Side-chain swaps in a nanobody against a talin F0 domain

The target was a talin N-terminal F0 domain-containing protein: MVAITLDIVYQGKGVRKTMKFEPSNLVQDVIRIAKDKVGASGAAHDYGLIRLDEDPSKSYWLEGSKPLDYYLLRNNVNLHFYGFWVG

The starting binder was a nanobody: QVQLVESGGGLVQAEGSLRLSCLVSGDTSSILSMGWYRQAPGKQREFVARIDYFGKLYYADSVRGRFTISKDNSKKTLYLQMGSLQPEDTAVYYCRLLGTSDYWGQGTQVTVSS

A model of the two together, with the target as the first chain:
Amino acid sequence: MVAITLDIVYQGKGVRKTMKFEPSNLVQDVIRIAKDKVGASGAAHDYGLIRLDEDPSKSYWLEGSKPLDYYLLRNNVNLHFYGFWVG
Amino acid sequence: QVQLVESGGGLVQAEGSLRLSCLVSGDTSSILSMGWYRQAPGKQREFVARIDYFGKLYYADSVRGRFTISKDNSKKTLYLQMGSLQPEDTAVYYCRLLGTSDYWGQGTQVTVSS
């Protein structure tokens, strides 16, 4: 029941926001909330959250249907908010 | 599920130009990168160009300065503008989408005659 603090990075507007969520929050709900906080103008379903690696082939999207705690995230991890077509 | 449909291939004379298109349909919420690959007869498939998640463009050395990758966000279409074409560019060109899964189009033939 301890909140998770995430650093949400949105390159489209050069915005970084520190946000708190519950471990049980679904990634799809996190995306919807993050979209509003970072000021992204597209539809929520066109965005996702990426955990980046130095090797791009090891980077991955967080699945919308999974809870945050599925991913074993530590506080202040950087998650990139991104939509390929919407910026 | 994602579908990729390439078009714009054909026969062109050396030094000519072509523009390839790749129309993306289905769930496009999870794209890390998109790009173009090509395979000539008897050769392995090779990288041509890519747009990554940051919007950075990458090119194989053999096409740098001659080919331009771009996209039209409203049409969900990836492009490859190919200029100064040479017979060595003859190949089947494939659109690739790397996302939650790895997707490939069925390819479009480009033939450059001397």

Residues are numbered sequentially along each chain, without an antibody numbering scheme. The target's site ran from helical His45 and Asp46, through strand residues including Ile50 and Tyr82, to loop residues including Leu52, Ser59, Tyr60, Trp61, Phe84 and Trp85. The nanobody met this aromatic-rich surface mainly with its CDR1 and CDR2 loops and nearby framework. All structures and binding effects here were predicted from computer models, not measured. Each variant was made from, and compared with, the best design so far, called the working design.

The first variant combined S29G and I31L in CDR1 with Y53F in CDR2, and was predicted to bind more weakly. The binder's Ser29 had grazed the target's His45 to Gly48 and Trp61, Ile31 had rested on Phe84 and Trp85, and Tyr53 had lain against Ile50, Leu52 and Tyr82. The variant could not be placed reliably, and no single swap could be blamed. None was kept.

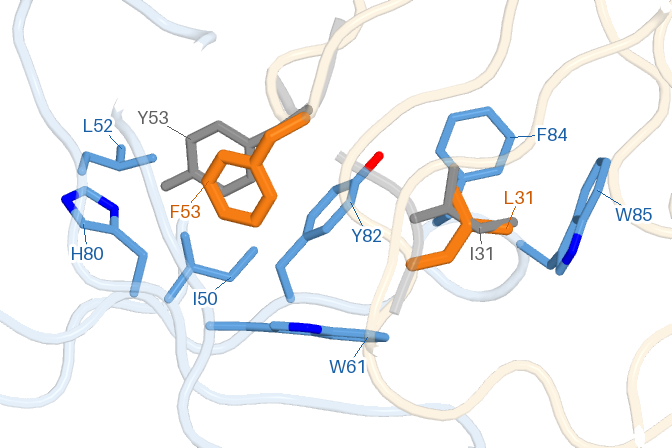
Y53F and I31L near the target's Ile50, Tyr82, Phe84 and Trp85, with old side chains gray, new ones orange and target residues blue. These views use one predicted model apiece and draw its polar contacts as dashes; the text counts only contacts that most of the models share.

S29A alone left predicted binding about the same. Alanine made no steady contact where serine had only brushed the target, suggesting that the hydroxyl contributed little. The starting sequence remained the working design.

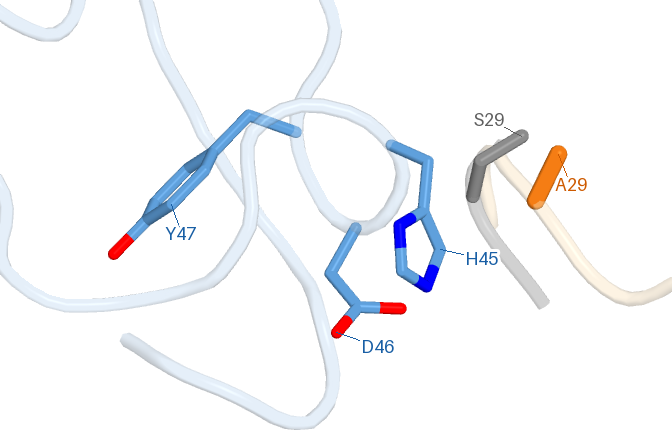
S29A beside the target's His45, Asp46 and Tyr47.

With S29A, L32Y and Y53F together, the nanobody was predicted to bind more tightly. In CDR1, Leu32 had touched the target's Ile50 and Trp61; tyrosine lay against Tyr60 and Trp61 and hydrogen-bonded to the Trp61 backbone. Phe53 preserved the old tyrosine's packing and its backbone hydrogen bond to Tyr82, Ala29 stayed clear, and the binder's Phe54 lost touch with the target's Gln11. Tyr32's new contacts offered a plausible explanation, though this variant did not isolate them. All three swaps entered the working design.

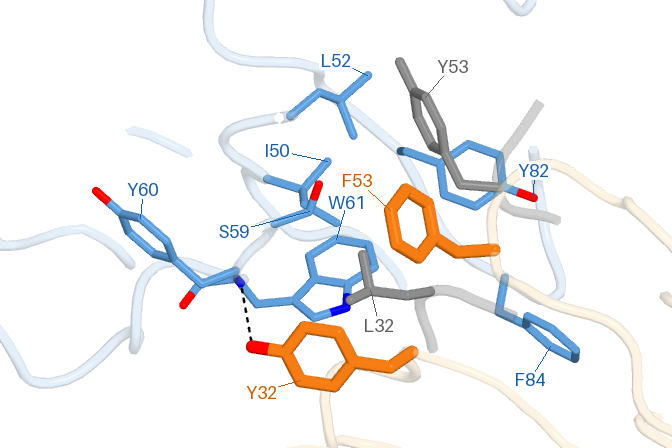
L32Y and Y53F among the target's Ile50, Leu52, Tyr60, Trp61 and Tyr82.

Y32W made little difference to predicted binding. Tryptophan gave up the hydrogen bond to the target's Trp61 but spread across Ile50, Ser59, Tyr60 and Trp61. Broader packing may have compensated for the missing bond. Tyrosine stayed.

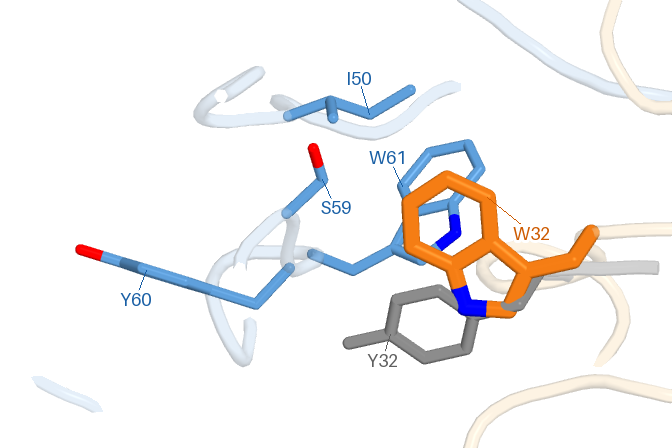
Y32W against the target's Ile50, Ser59, Tyr60 and Trp61.

Y32V made the nanobody less likely to bind, by the model. No dependable bound arrangement emerged. Valine was probably too short to replace the ring's contacts with the target's Tyr60 and Trp61, and the swap was dropped.

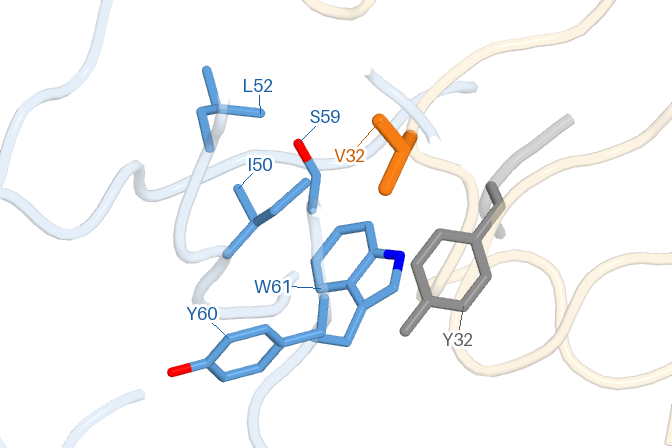
Y32V near the target's Ile50, Tyr60 and Trp61.

D27K, in CDR1, was predicted to weaken binding. The binder's Asp27 had made no lasting contact, and the lysine variant's position on the target was uncertain, so contacts did not explain the result. Reversing a charge can affect loop shape or longer-range electrostatics, but either was only a possibility. Asp27 was retained.

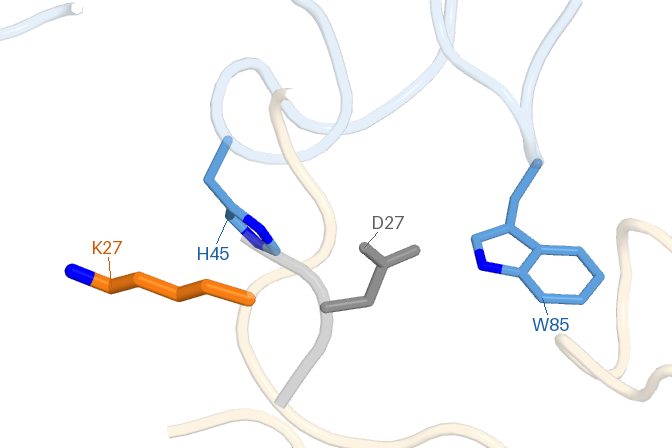
D27K with the target's His45 and Trp85.

F54E, in CDR2, gave a variant predicted to bind more tightly. The binder's Phe54 had leaned on the target's Leu52, whereas glutamate only skimmed Tyr82. Next door, Phe53 gained contact with Trp61 and lost its backbone hydrogen bond to Tyr82. The gain may have come from the loop settling differently, or from a polar group better suiting this partly exposed spot. Glu54 joined the working design.

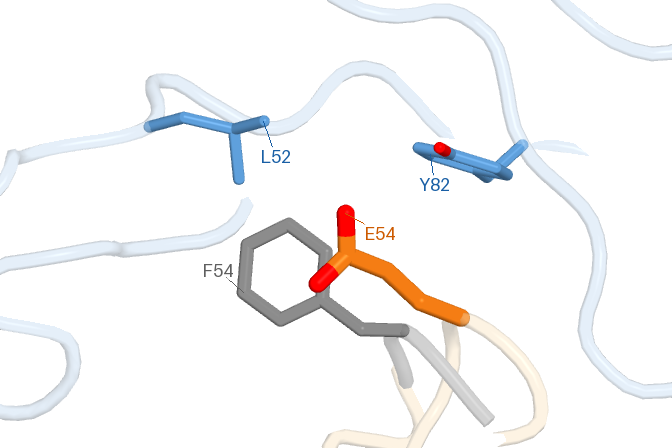
F54E beside the target's Leu52 and Tyr82.

After S30V, in CDR1, the model judged binding less likely. Serine and valine both sat against the target's Trp61, leaving no clear explanation in the contacts. Valine branches close to the backbone and may have constrained the loop. Ser30 stayed.

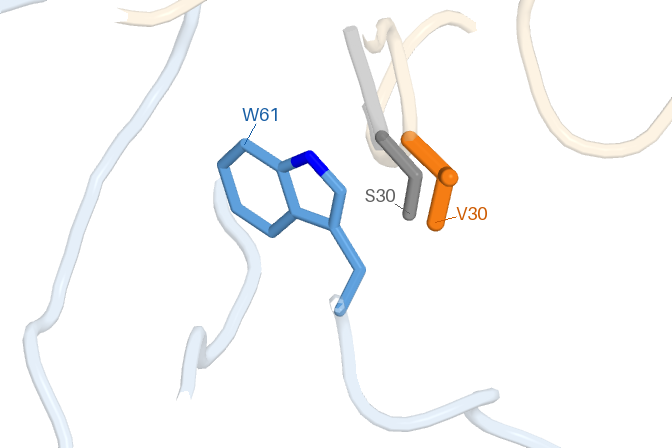
S30V against the target's Trp61.

M34I, also in CDR1, was predicted to tighten binding. Methionine had reached the target's Phe84 and Trp85, while isoleucine touched only Phe84, so added contact was not the reason. A less flexible hydrophobic side chain may have supported the loop better. The swap was carried forward, and in this working design Tyr32 also reached the target's Ile50, while Glu54 packed against Tyr82 and hydrogen-bonded to it.

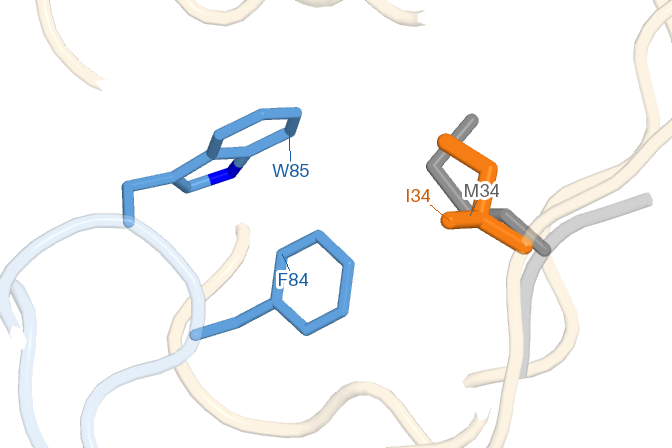
M34I near the target's Phe84 and Trp85.

Y32I left the nanobody far less likely to bind, by the model. Isoleucine touched only the target's Ser59, giving up tyrosine's packing on Ile50, Tyr60 and Trp61 and its hydrogen bond. The effects extended to CDR2: Phe53 left Trp61 and Glu54 left Tyr82, although Phe53 regained its backbone bond to Tyr82. The ring at 32 therefore seemed to help seat both loops, and it was kept.

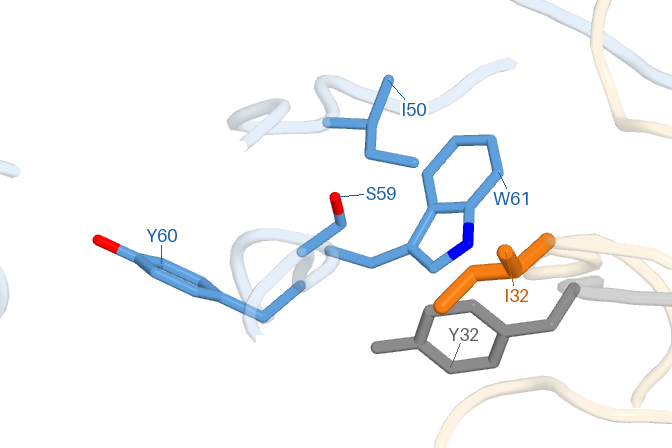
Y32I with the target's Ile50, Ser59, Tyr60 and Trp61.

For A29L, the prediction was weaker binding. Alanine had lightly brushed the target around His45 to Gly48, whereas leucine pressed against Asp46. The salt bridge from the binder's framework Lys76 to Asp46 disappeared, as did the contacts of the binder's Ile51 with Phe84 and of Phe53 with Trp61. A bulky, greasy group beside that carboxylate probably displaced better interactions. Ala29 remained.

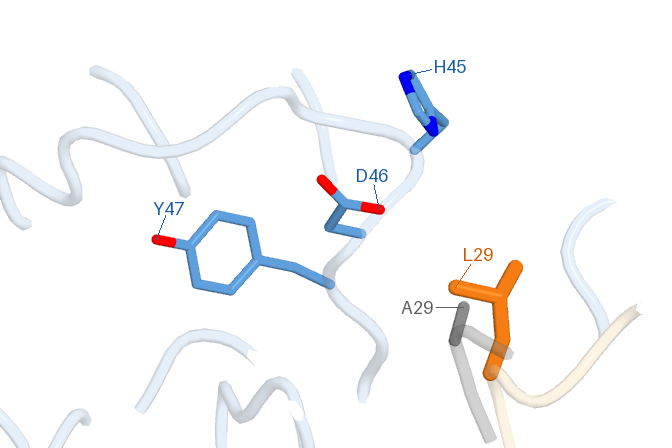
A29L beside the target's His45, Asp46 and Tyr47.

I31L on its own made the nanobody more likely to bind, by the model. Both residues packed against the target's Phe84 and hydrogen-bonded to Trp61 through their backbone, so the contacts did not distinguish them. Leucine branches farther from the backbone and may have fitted more comfortably. It entered the working design. The same swap had been part of the first variant, with different neighbours, which showed why a combination's outcome could not be assigned to each member.

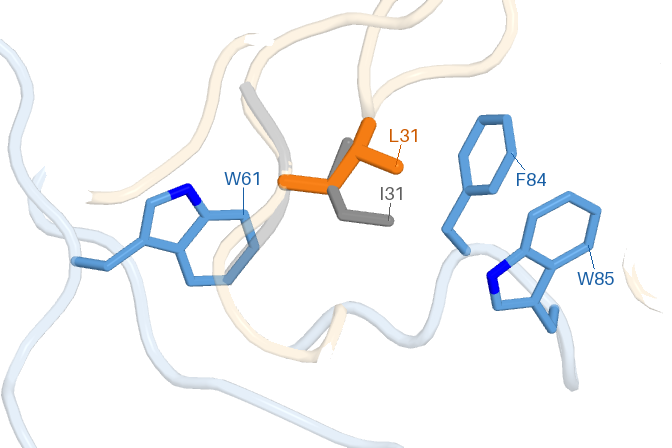
I31L near the target's Trp61, Phe84 and Trp85.

I34P was predicted to bind far more weakly. Isoleucine had rested on the target's Phe84, but the model found no convincing placement with proline. Proline restricts the backbone and lacks an amide hydrogen, so it may have distorted the base of CDR1. Ile34 stayed.

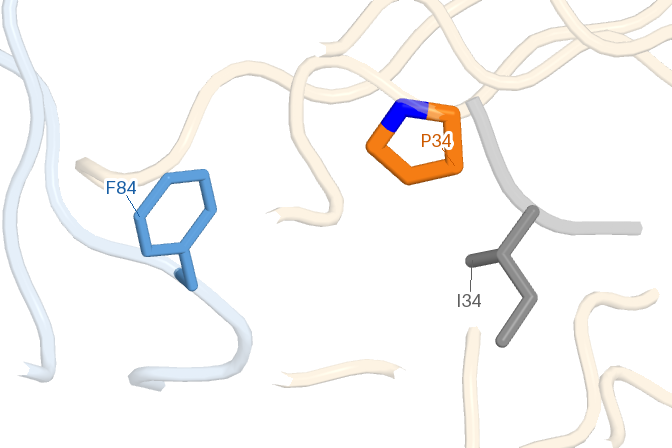
I34P with the target's Phe84.

E54V made binding far less likely, by the model. Glutamate's hydrogen bond and packing with the target's Tyr82 gave way to no steady contact. Phe53 also stopped packing against Tyr82, though its backbone bond to that residue returned. Since phenylalanine had also fared worse than glutamate, position 54 appeared to favor a polar group able to reach Tyr82. Glu54 was retained.

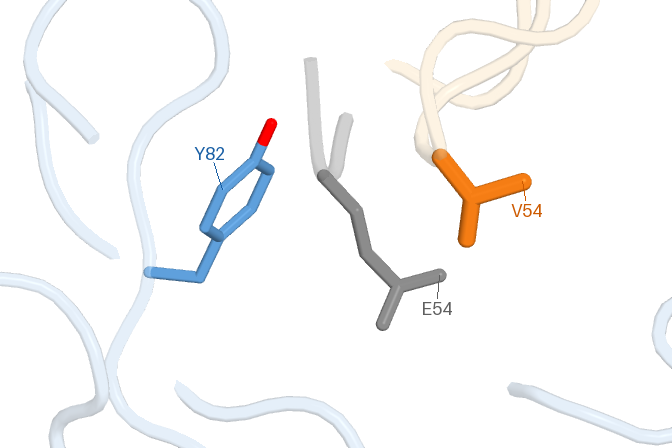
E54V beside the target's Tyr82.

Y32L restored the starting residue, and the variant was predicted to bind far more weakly. Tyrosine's hold on the target's Ile50, Tyr60 and Trp61 gave way to an uncertain placement. Leucine had made contacts here in the starting nanobody, so the revised loops may have come to depend on the ring. This reversal isolated Tyr32's value in the working design, where it remained.

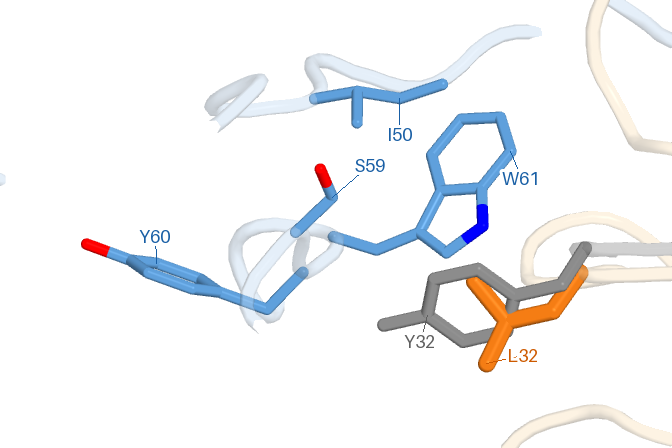
Y32L near the target's Ile50, Ser59, Tyr60 and Trp61.

With F53P, the nanobody was far less likely to bind, by the model. Phenylalanine had spanned the target's Ile50, Leu52, Trp61 and Tyr82, and the proline variant had no well-defined bound position. Loss of the ring and a constrained CDR2 backbone could both have contributed. The swap was discarded.

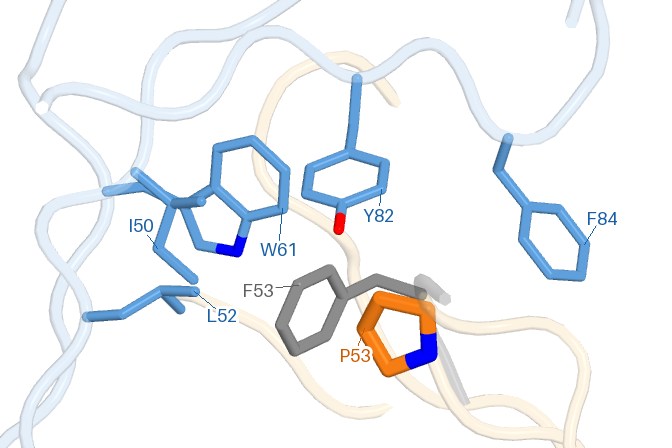
F53P, laid onto the earlier design's pose, with the target's Ile50, Leu52, Trp61, Tyr82 and Phe84.

The best design overall carried S29A, I31L, L32Y, M34I, Y53F and F54E. It had a confidently modelled interface and was predicted to bind far more tightly than the start.

Its sequence was: QVQLVESGGGLVQAEGSLRLSCLVSGDTASLYSIGWYRQAPGKQREFVARIDFEGKLYYADSVRGRFTISKDNSKKTLYLQMGSLQPEDTAVYYCRLLGTSDYWGQGTQVTVSS

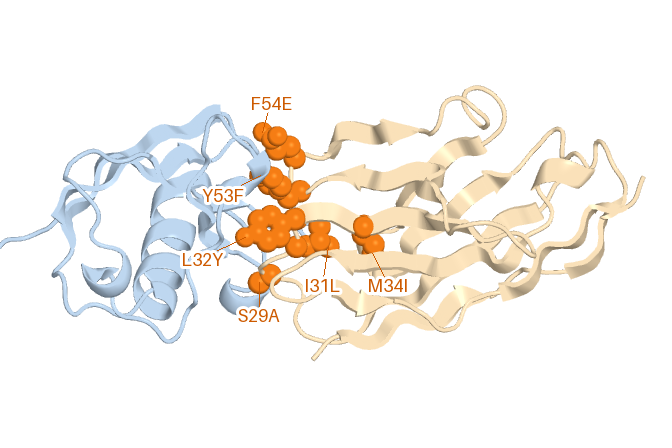
The final complex, with the target pale blue, the binder pale orange and side chains that differ from the start as orange spheres.

For this target, the predictions favored aromatic rings at binder positions 32 and 53, covering the target's Ile50, Leu52, Tyr60, Trp61 and Tyr82. Tyrosine and tryptophan fared similarly at 32, and phenylalanine served at 53, though its merit over tyrosine was never isolated. They also favored leucine at 31 and isoleucine at 34 against Phe84, glutamate at 54 toward Tyr82, and small residues at 29 and 30. The binder's Val24, Lys71, Asn73 and Lys76 packed around Trp85, with Lys71 bonding to the Phe84 backbone and Lys76 pairing with Asp46, but these positions were never varied. The swaps to avoid, by the model, were aliphatic residues at 32, hydrophobic ones at 54, leucine at 29, valine at 30, lysine at 27, and proline at 34 or 53.